# Fitting a minibinder to translation initiation factor IF-3

The surface in question spans several strands, their neighbouring loops and part of a helix on translation initiation factor IF-3 from a candidate division WWE3 bacterium. The binder is a 63-residue miniprotein with two helices. Nothing here is measured: structures and outcomes alike are computed.

Target sequence: MGKTKYYPVNEKISADEMRIIDDTGENQGVMSRDDALALAKRKELDLVVVAENAKPPVARMLEFRHFLRQQKDQERKAQRKSKQDIKQLRFGPNIADHDLNVRIKRAERFIDDGDKVKFTVQFRGRMITHKDVGRDKLHQIIEALGEKIDVEKDIWMEGSQMMLIIRPK

Starting binder: ERKLSEVQFFVALEAHQIWLASYLRKIEEQGENSGQFRRDAAQTRENIAALRARYAKQKRAEQ

Modelled complex:
């Protein structure tokens, strides 16, 4: 089985006491493990620790199989949304400084909105022999955006295109 | 510590926020008699800060 993050559930819970959120979403206070298990059993629900590193840990009462299915579905949707939120900006290696600054400003706005940005330097004809020009432009972009960004995928080539992916810090 | 997915992080965060909201309501209702609830809210804020710090460190450490 690949690593699906298991939540401690029912008898596998080791904490002596925990904060309880019931099946309606209301807090039920701090309970001993045994009291929380008894309450969950009476409601025919599972007791699931959702924040195990907290003091005390936090547990919810819910139907565990349904919870796991919802978690998997949400993780799949989050992964798809993240890929769909990559904004693309394209330019040639000989882009003028003014036009490069326009791309930088647009990228900054995307970064401020929480999006990832993929830059593509498109080489045409003889310009493929001047890859250093494209690389220098991408480095200028990284430097201009500075502490606002992390480099997600460092500069690479695919055919006649040089690419860079950045994300909000 | 176990790695957290983004969904698992938000599940844990939501749980803490439910508790924080409850304590804040009790502080407002009880005023100067709210010392216990103020300590509980402070602890909950610390739990949230620790969760956020753990997740941020995790994201920096890989990928």
């Amino acid at each position: 089985m690949g690593k699906t993050k298991y939540y401690p559930v029912n008898e596998k819970i080791s904490a002596d006491e925990m904060r309880i959120i019931d099946d309606t979403g209301e807090n039920q206070g701090v309970m001993s493990r045994d009291d929380a298990l008894a309450l969950a059993k009476r409601k025919e629900l599972d007791l699931v620790v959702v924040a195990e590193n907290a003091k005390p840990p936090v547990a919810r009462m819910l139907e565990f199989r349904h919870f796991l299915r919802q978690q998997k579905d949400q993780e799949r949707k989050a992964q798809r949304k993240s890929k769909q939120d990559i904004k693309q900006l394209r330019f040639g290696p000989n882009i003028a400084d003014h036009d490069l600054n326009v791309r930088i400003k647009r990228a900054e706005r995307f970064i401020d909105d929480g999006d990832k940005v993929k830059f593509t330097v498109q080489f045409r004809g003889r310009m493929i022999t001047h890859k250093d020009v494209g690389r220098d432009k991408l480095h200028q972009i990284i430097e201009a955006l500075g502490e606002k960004i992390d480099v997600e995928k460092d500069i690479w080539m695919e055919g006649s295109q040089m690419m860079l992916i950045i994300r909000p810090k | 510590e176990r790695k957290l997915s983004e969904v698992q992080f938000f599940v844990a965060l939501e749980a803490h926020q439910i508790w924080l909201a409850s304590y804040l309501r009790k502080i407002e209702e009880q005023g100067e008699n709210s010392g216990q609830f103020r300590r509980d809210a402070a602890q909950t804020r610390e739990n949230i800060a620790a969760l956020r710090a753990r997740y941020a460190k995790q994201k920096r450490a890989e990928q």

Each step mutates the binder and compares the result with the parent sequence, the best design so far.

## Position 19 and the target's strands

Problem 1: Would p.Arg2Ala, p.Trp19Phe and p.Asn47Lys be a gain or a loss for binding?

Solution: A predicted loss. Neither the starting binder nor this variant can be placed reliably on the target, so contacts offer no explanation.

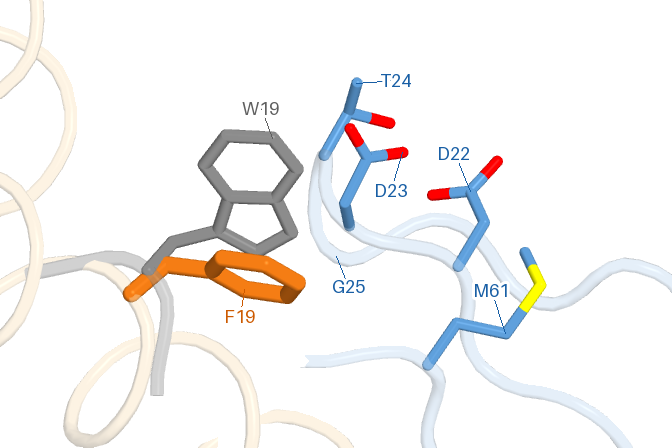
The p.Trp19Phe site near target Asp22, Asp23 and Met61, with the old binder overlaid on the new pose (old side chain gray, new orange, target blue). These views use one predicted model apiece and draw its polar contacts as dashes; some don't hold up in repeat predictions, and the text doesn't count them.

Problem 2: What's the likely effect of p.Trp19Tyr?

Solution: Likely a gain in binding. A defined pose appears, with Tyr19 against target Arg19, Ile20, Ile21, Asn27 and Val58, hydrogen-bonding to the target backbone at Ile20 and Gly29. A ring tipped with a hydroxyl plausibly suits this partly greasy, partly polar patch. This becomes the parent sequence.

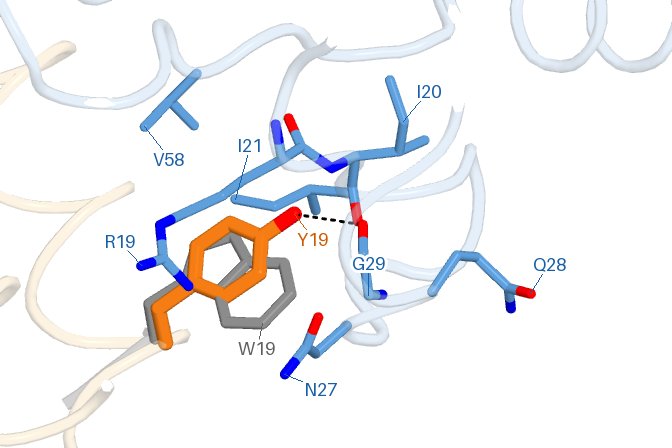
The p.Trp19Tyr site with target Arg19, Ile20, Ile21, Asn27 and Gly29.

## The amino terminus and first helix

Problem 3: How would you characterise p.Glu1His, p.Arg2Tyr and p.Tyr23Gln?

Solution: Very unfavourable: predicted binding suffers badly. In the parent sequence, Glu1 hydrogen-bonds to target Asn53, Arg2 rests on target Tyr6, and Tyr23 both leans on and hydrogen-bonds to target Arg19. The variant has no dependable pose, and the blame cannot be divided.

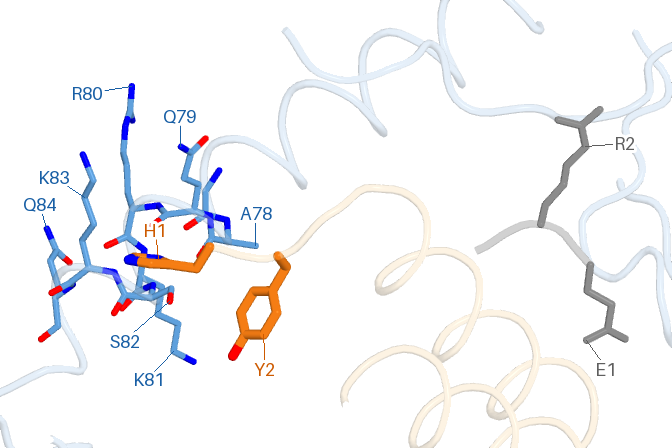
The p.Arg2Tyr and p.Glu1His sites, overlaid on the earlier pose, with target Lys77 through Gln84.

Problem 4: Would p.Gln8Ile, p.Ala15Ile and p.Tyr19Thr help or hurt binding?

Solution: They are predicted to hurt, leaving the pose uncertain. Gln8 lies against target Lys5 and Tyr7, while Ala15 grazes target Ile21, Val50 and Val58. Isoleucine may crowd that latter spot, and threonine lacks the reach of Tyr19.

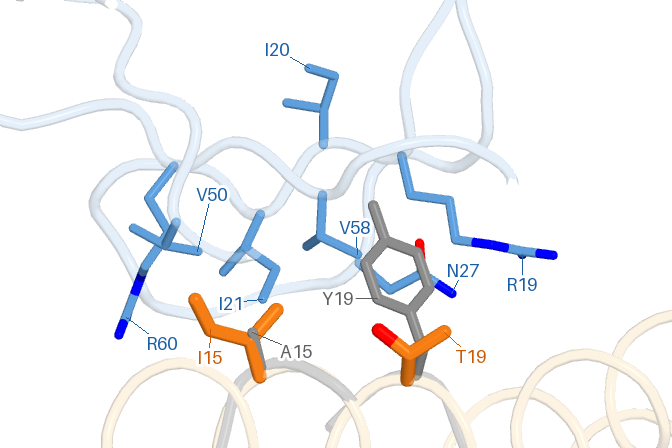
The p.Tyr19Thr and p.Ala15Ile sites, overlaid on the earlier pose, with target Arg19, Ile21, Val50 and Val58.

Problem 5: What's the likely effect of p.Glu6Arg, p.Ala12Gln and p.Glu14Pro?

Solution: Likely a large loss, with no reliable pose. Glu6 only brushes target Ala78, but Ala12 sits against target Ala51 and Glu14 forms a salt bridge with target Arg60. Glutamine may be too bulky, while proline removes the charge and may distort the helix.

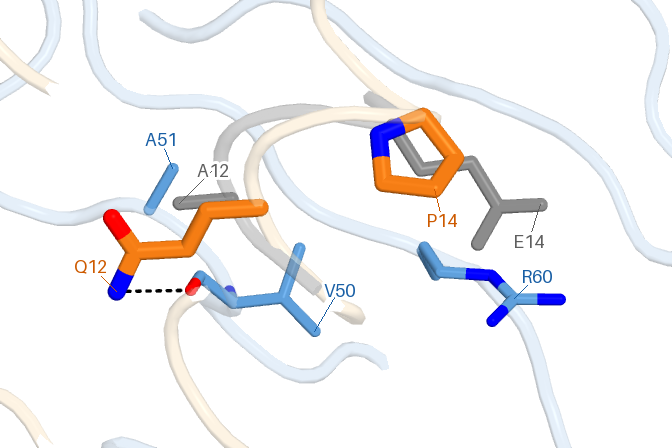
The p.Ala12Gln and p.Glu14Pro sites with target Val50, Ala51 and Arg60.

Problem 6: How would you characterise p.Glu1Asp, p.Ser5Tyr and p.Ile18Ala?

Solution: Strongly unfavourable for modelled binding, and the pose is unresolved. The mutations shorten the partner of target Asn53, replace a serine hydrogen-bonded to target Glu75, and trim the side chain covering target Ile21. Any could contribute.

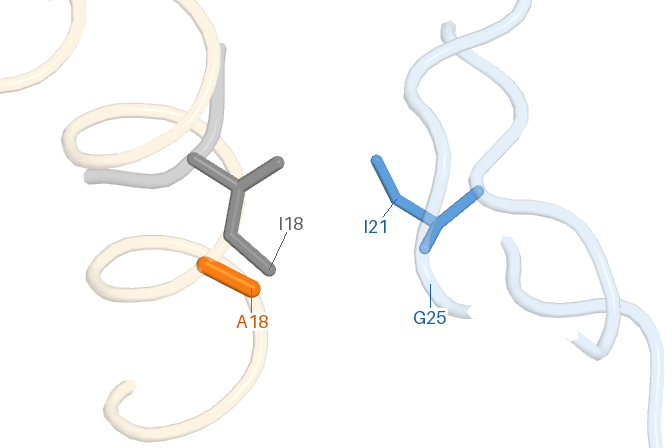
The p.Ile18Ala site with target Ile21 and Gly25.

Problem 7: Would p.Val7Ser, p.Gln8Tyr and p.Tyr19Asp be a gain or a loss?

Solution: A large predicted loss, with no settled placement. Val7 nestles against target Gln74 and Glu75, and shrinking both it and Tyr19 probably sacrifices packing. Position 8 also puts a bulky ring where glutamine meets target Lys5 and Tyr7.

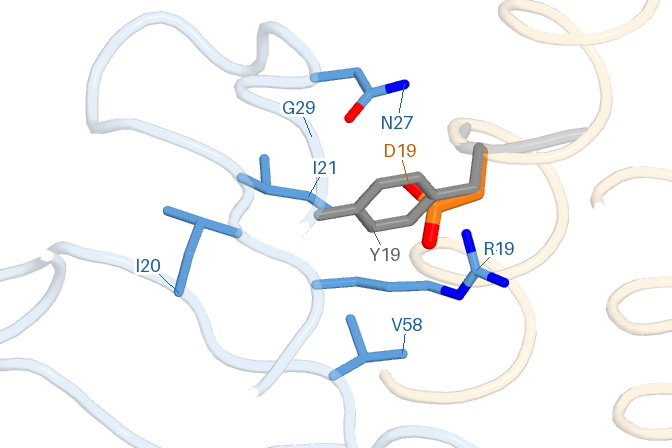
The p.Tyr19Asp site, overlaid on the earlier pose, with target Arg19, Ile21, Asn27 and Val58.

Problem 8: What's the likely effect of p.Gln8Glu alone?

Solution: Likely a large loss in binding. The pose becomes unreliable, although glutamate nearly matches glutamine in shape and might be expected to suit target Lys5. The contacts do not explain this.

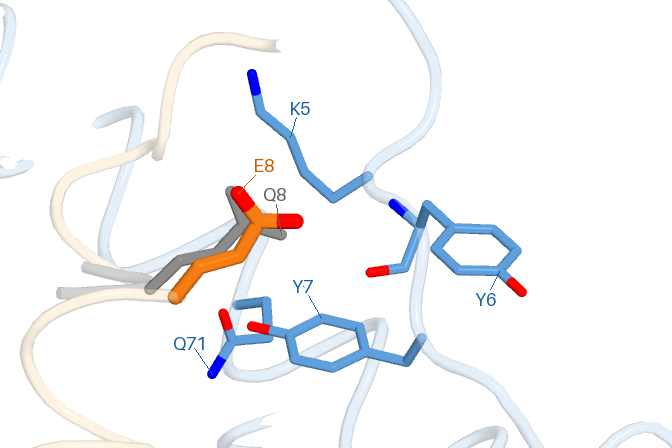
The p.Gln8Glu site, overlaid on the earlier pose, with target Lys5, Tyr6, Tyr7 and Gln71.

## Contacts from both helices

Problem 9: How would you characterise p.Glu1Ser, p.Tyr19Glu and p.Gln43Asn?

Solution: Neutral: predicted binding is about the same. Ser1 lets go of target Asn53, and Glu19 trades tyrosine's broad contacts for packing and a salt bridge with target Arg19. Asn43 hydrogen-bonds to the backbone of target Lys55, which glutamine only skims, and Tyr23 gains a bond to target Asn27. These gains may offset the losses. The parent sequence stays.

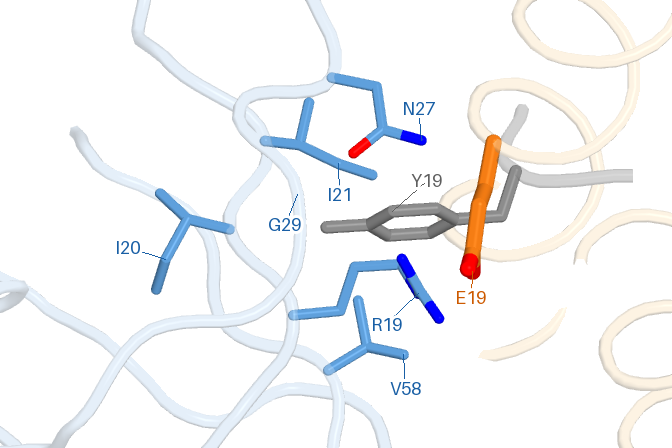
The p.Tyr19Glu site with target Arg19, Ile21 and Asn27.

Problem 10: Would p.Ser22Leu be a gain or a loss?

Solution: A large predicted loss, with no trustworthy pose. Ser22 fits against target Asn27 and hydrogen-bonds to it. Leucine cannot make that side-chain bond and probably crowds the loop.

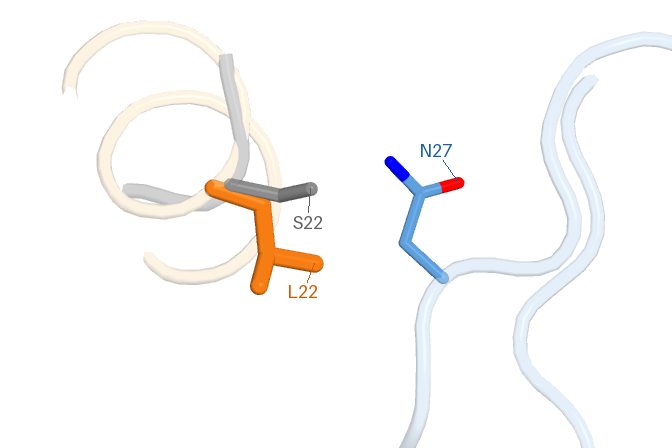
The p.Ser22Leu site, overlaid on the earlier pose, with target Asn27.

Problem 11: What's the likely effect of p.Glu6Leu?

Solution: Likely a gain in binding. Glu6 scarcely reaches target Ala78 and Leu6 makes no lasting contact, so the benefit may be indirect, perhaps a steadier helix. This becomes the parent sequence.

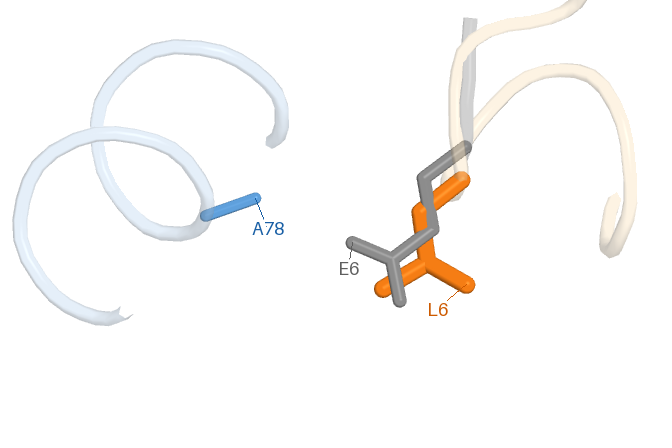
The p.Glu6Leu site with target Ala78.

Problem 12: How would you characterise p.His16Ile, p.Tyr19Trp and p.Asn47Asp?

Solution: Very unfavourable for predicted binding. His16 lightly touches target Ala51, Ala54 and Val58, while Asn47 rests on target Ala54 and hydrogen-bonds to the backbone of target Lys55. The variant lacks a clear pose, as the tryptophan-bearing start does, but the other mutations may share responsibility.

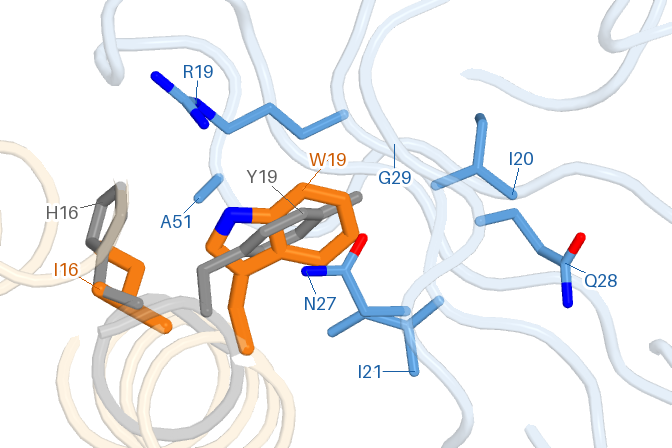
The p.Tyr19Trp and p.His16Ile sites with target Arg19, Ile21, Asn27 and Ala51.

Problem 13: With Leu6 in place, would p.Gln8Glu be a gain or a loss?

Solution: A predicted loss, though a pose survives. Position 8 shifts from target Tyr6 to target Tyr7 and forms no salt bridge, so its charge may go uncompensated.

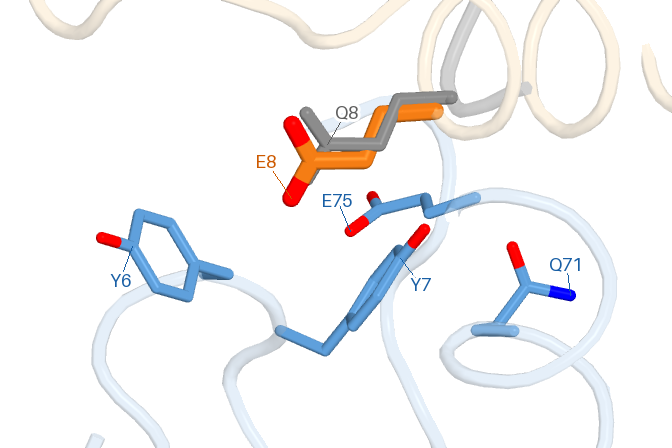
The p.Gln8Glu site with target Tyr6, Tyr7, Gln71 and Glu75.

Problem 14: What's the likely effect of p.Val11Leu, p.Lys26Ser and p.Asn47Val?

Solution: Likely a large loss, with the placement in doubt. Val11 fits against target Val50 and Phe67, where leucine may be too long. Serine shortens a side chain that just reaches target Asn27, and valine removes the amide beside target Lys55.

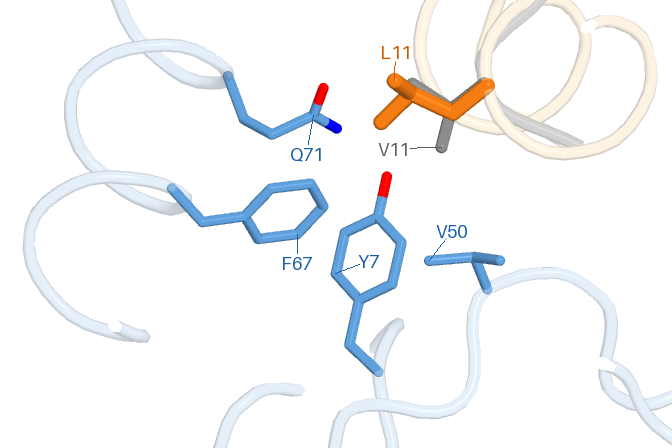
The p.Val11Leu site, overlaid on the earlier pose, with target Tyr7, Val50 and Phe67.

## Around the target's loops

Problem 15: How would you characterise p.Lys3Pro, p.Tyr23Asp and p.Glu28Ala?

Solution: Highly favourable: predicted binding improves greatly. Positions 3 and 28 make no steady contact before or after, while position 23 leaves target Arg19 to hydrogen-bond with target Asn27. Ile18 now meets target Gly25, and Arg25 forms a salt bridge with target Glu26. Tyr19 loses its bonds to the target backbone, and its own backbone bonds to target Asn27.

The helix seems to settle against this loop, though no single mutation can be credited. All three enter the parent sequence.

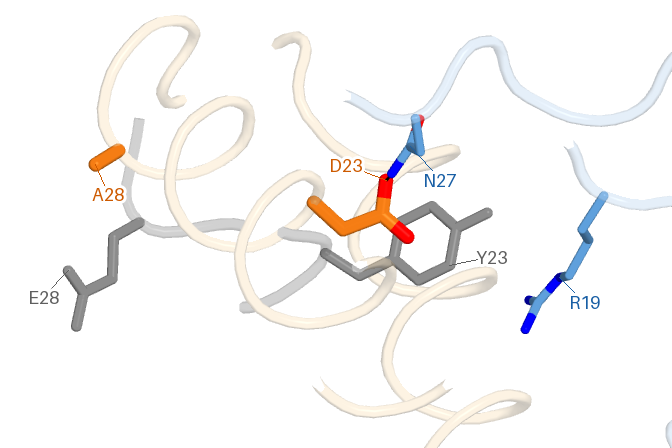
The p.Tyr23Asp and p.Glu28Ala sites with target Arg19 and Asn27.

Problem 16: Would p.Arg2Met, p.Asp23His and p.Arg25Lys be a gain or a loss?

Solution: A large predicted loss, with no firm pose. Arg2 only grazes target Tyr6, but the other mutations replace the partners of target Asn27 and Glu26. Lysine keeps the charge yet may not reproduce arginine's geometry.

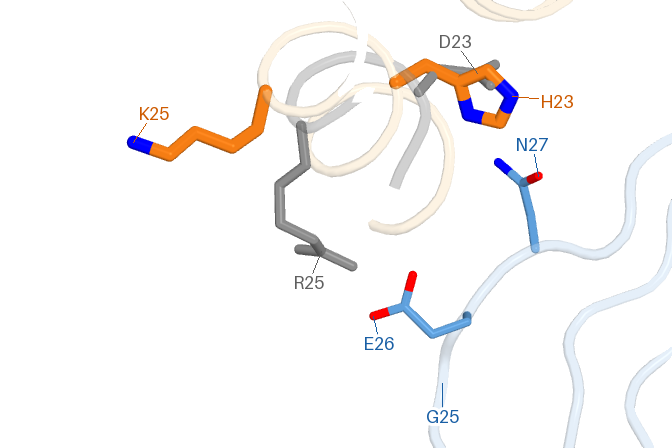
The p.Arg25Lys and p.Asp23His sites, overlaid on the earlier pose, with target Gly25, Glu26 and Asn27.

Problem 17: What's the likely effect of p.Gln8Glu, p.Glu29Arg and p.Gly35Ala?

Solution: Likely a gain in binding. Position 8 moves from target Tyr6 to target Lys5, perhaps easing repulsion from binder Arg2, now close to that lysine. Arg29 just reaches target Glu26, replacing a like charge that made no contact. Ala35 stays clear of the target but may steady the second helix.

Since p.Gln8Glu alone fares worse in both earlier backgrounds, the gain may come from its companions or the changed context. All three are kept.

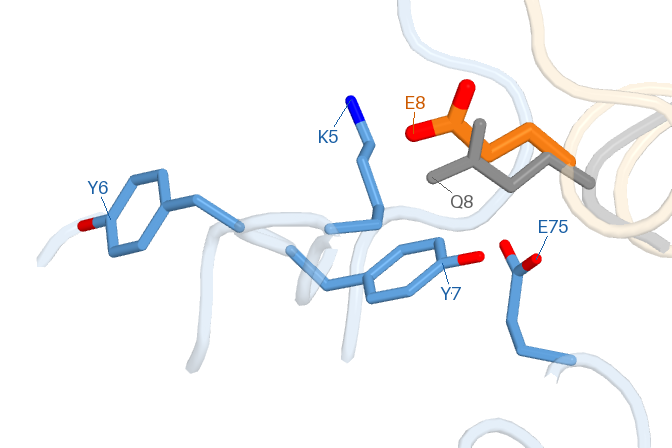
The p.Gln8Glu site with target Lys5, Tyr6, Tyr7 and Glu75.

## The whole interface

The design from step 17 is the best overall, with a confidently modelled interface and predicted binding far better than the start's.

Final binder: ERPLSLVEFFVALEAHQIYLASDLRKIARQGENSAQFRRDAAQTRENIAALRARYAKQKRAEQ

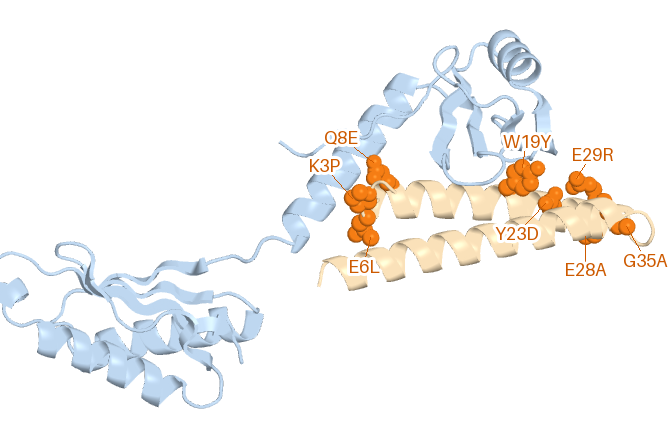
The final complex, with the target pale blue, the binder pale orange and side chains that differ from the start as orange spheres.

The predictions favor a first helix with compact nonpolar side chains: Val7 at target Gln74 and Glu75, Val11 at target Tyr7, Val50 and Phe67, and Ala12 and Ala15 at target Ala51 and Val50. Larger Ile18 and Tyr19 cover target Ile21. Tyrosine is preferred to tryptophan at position 19, although glutamate is tolerated in one combination.

Polar partners complete the modelled site. Binder Ser22, Asp23 and Lys26 hydrogen-bond to target Asn27. Binder Glu14, Arg25 and Asp40 pair with target Arg60, Glu26 and Arg19 respectively, and binder Thr44 also bonds to that last arginine.

The predictions argue most directly against leucine at position 22 and against introducing Glu8 alone. With less certainty, because these mutations come in groups, they also favor avoiding extra bulk at 11, 12 and 15, proline at 14, and trimming at 7 or 18.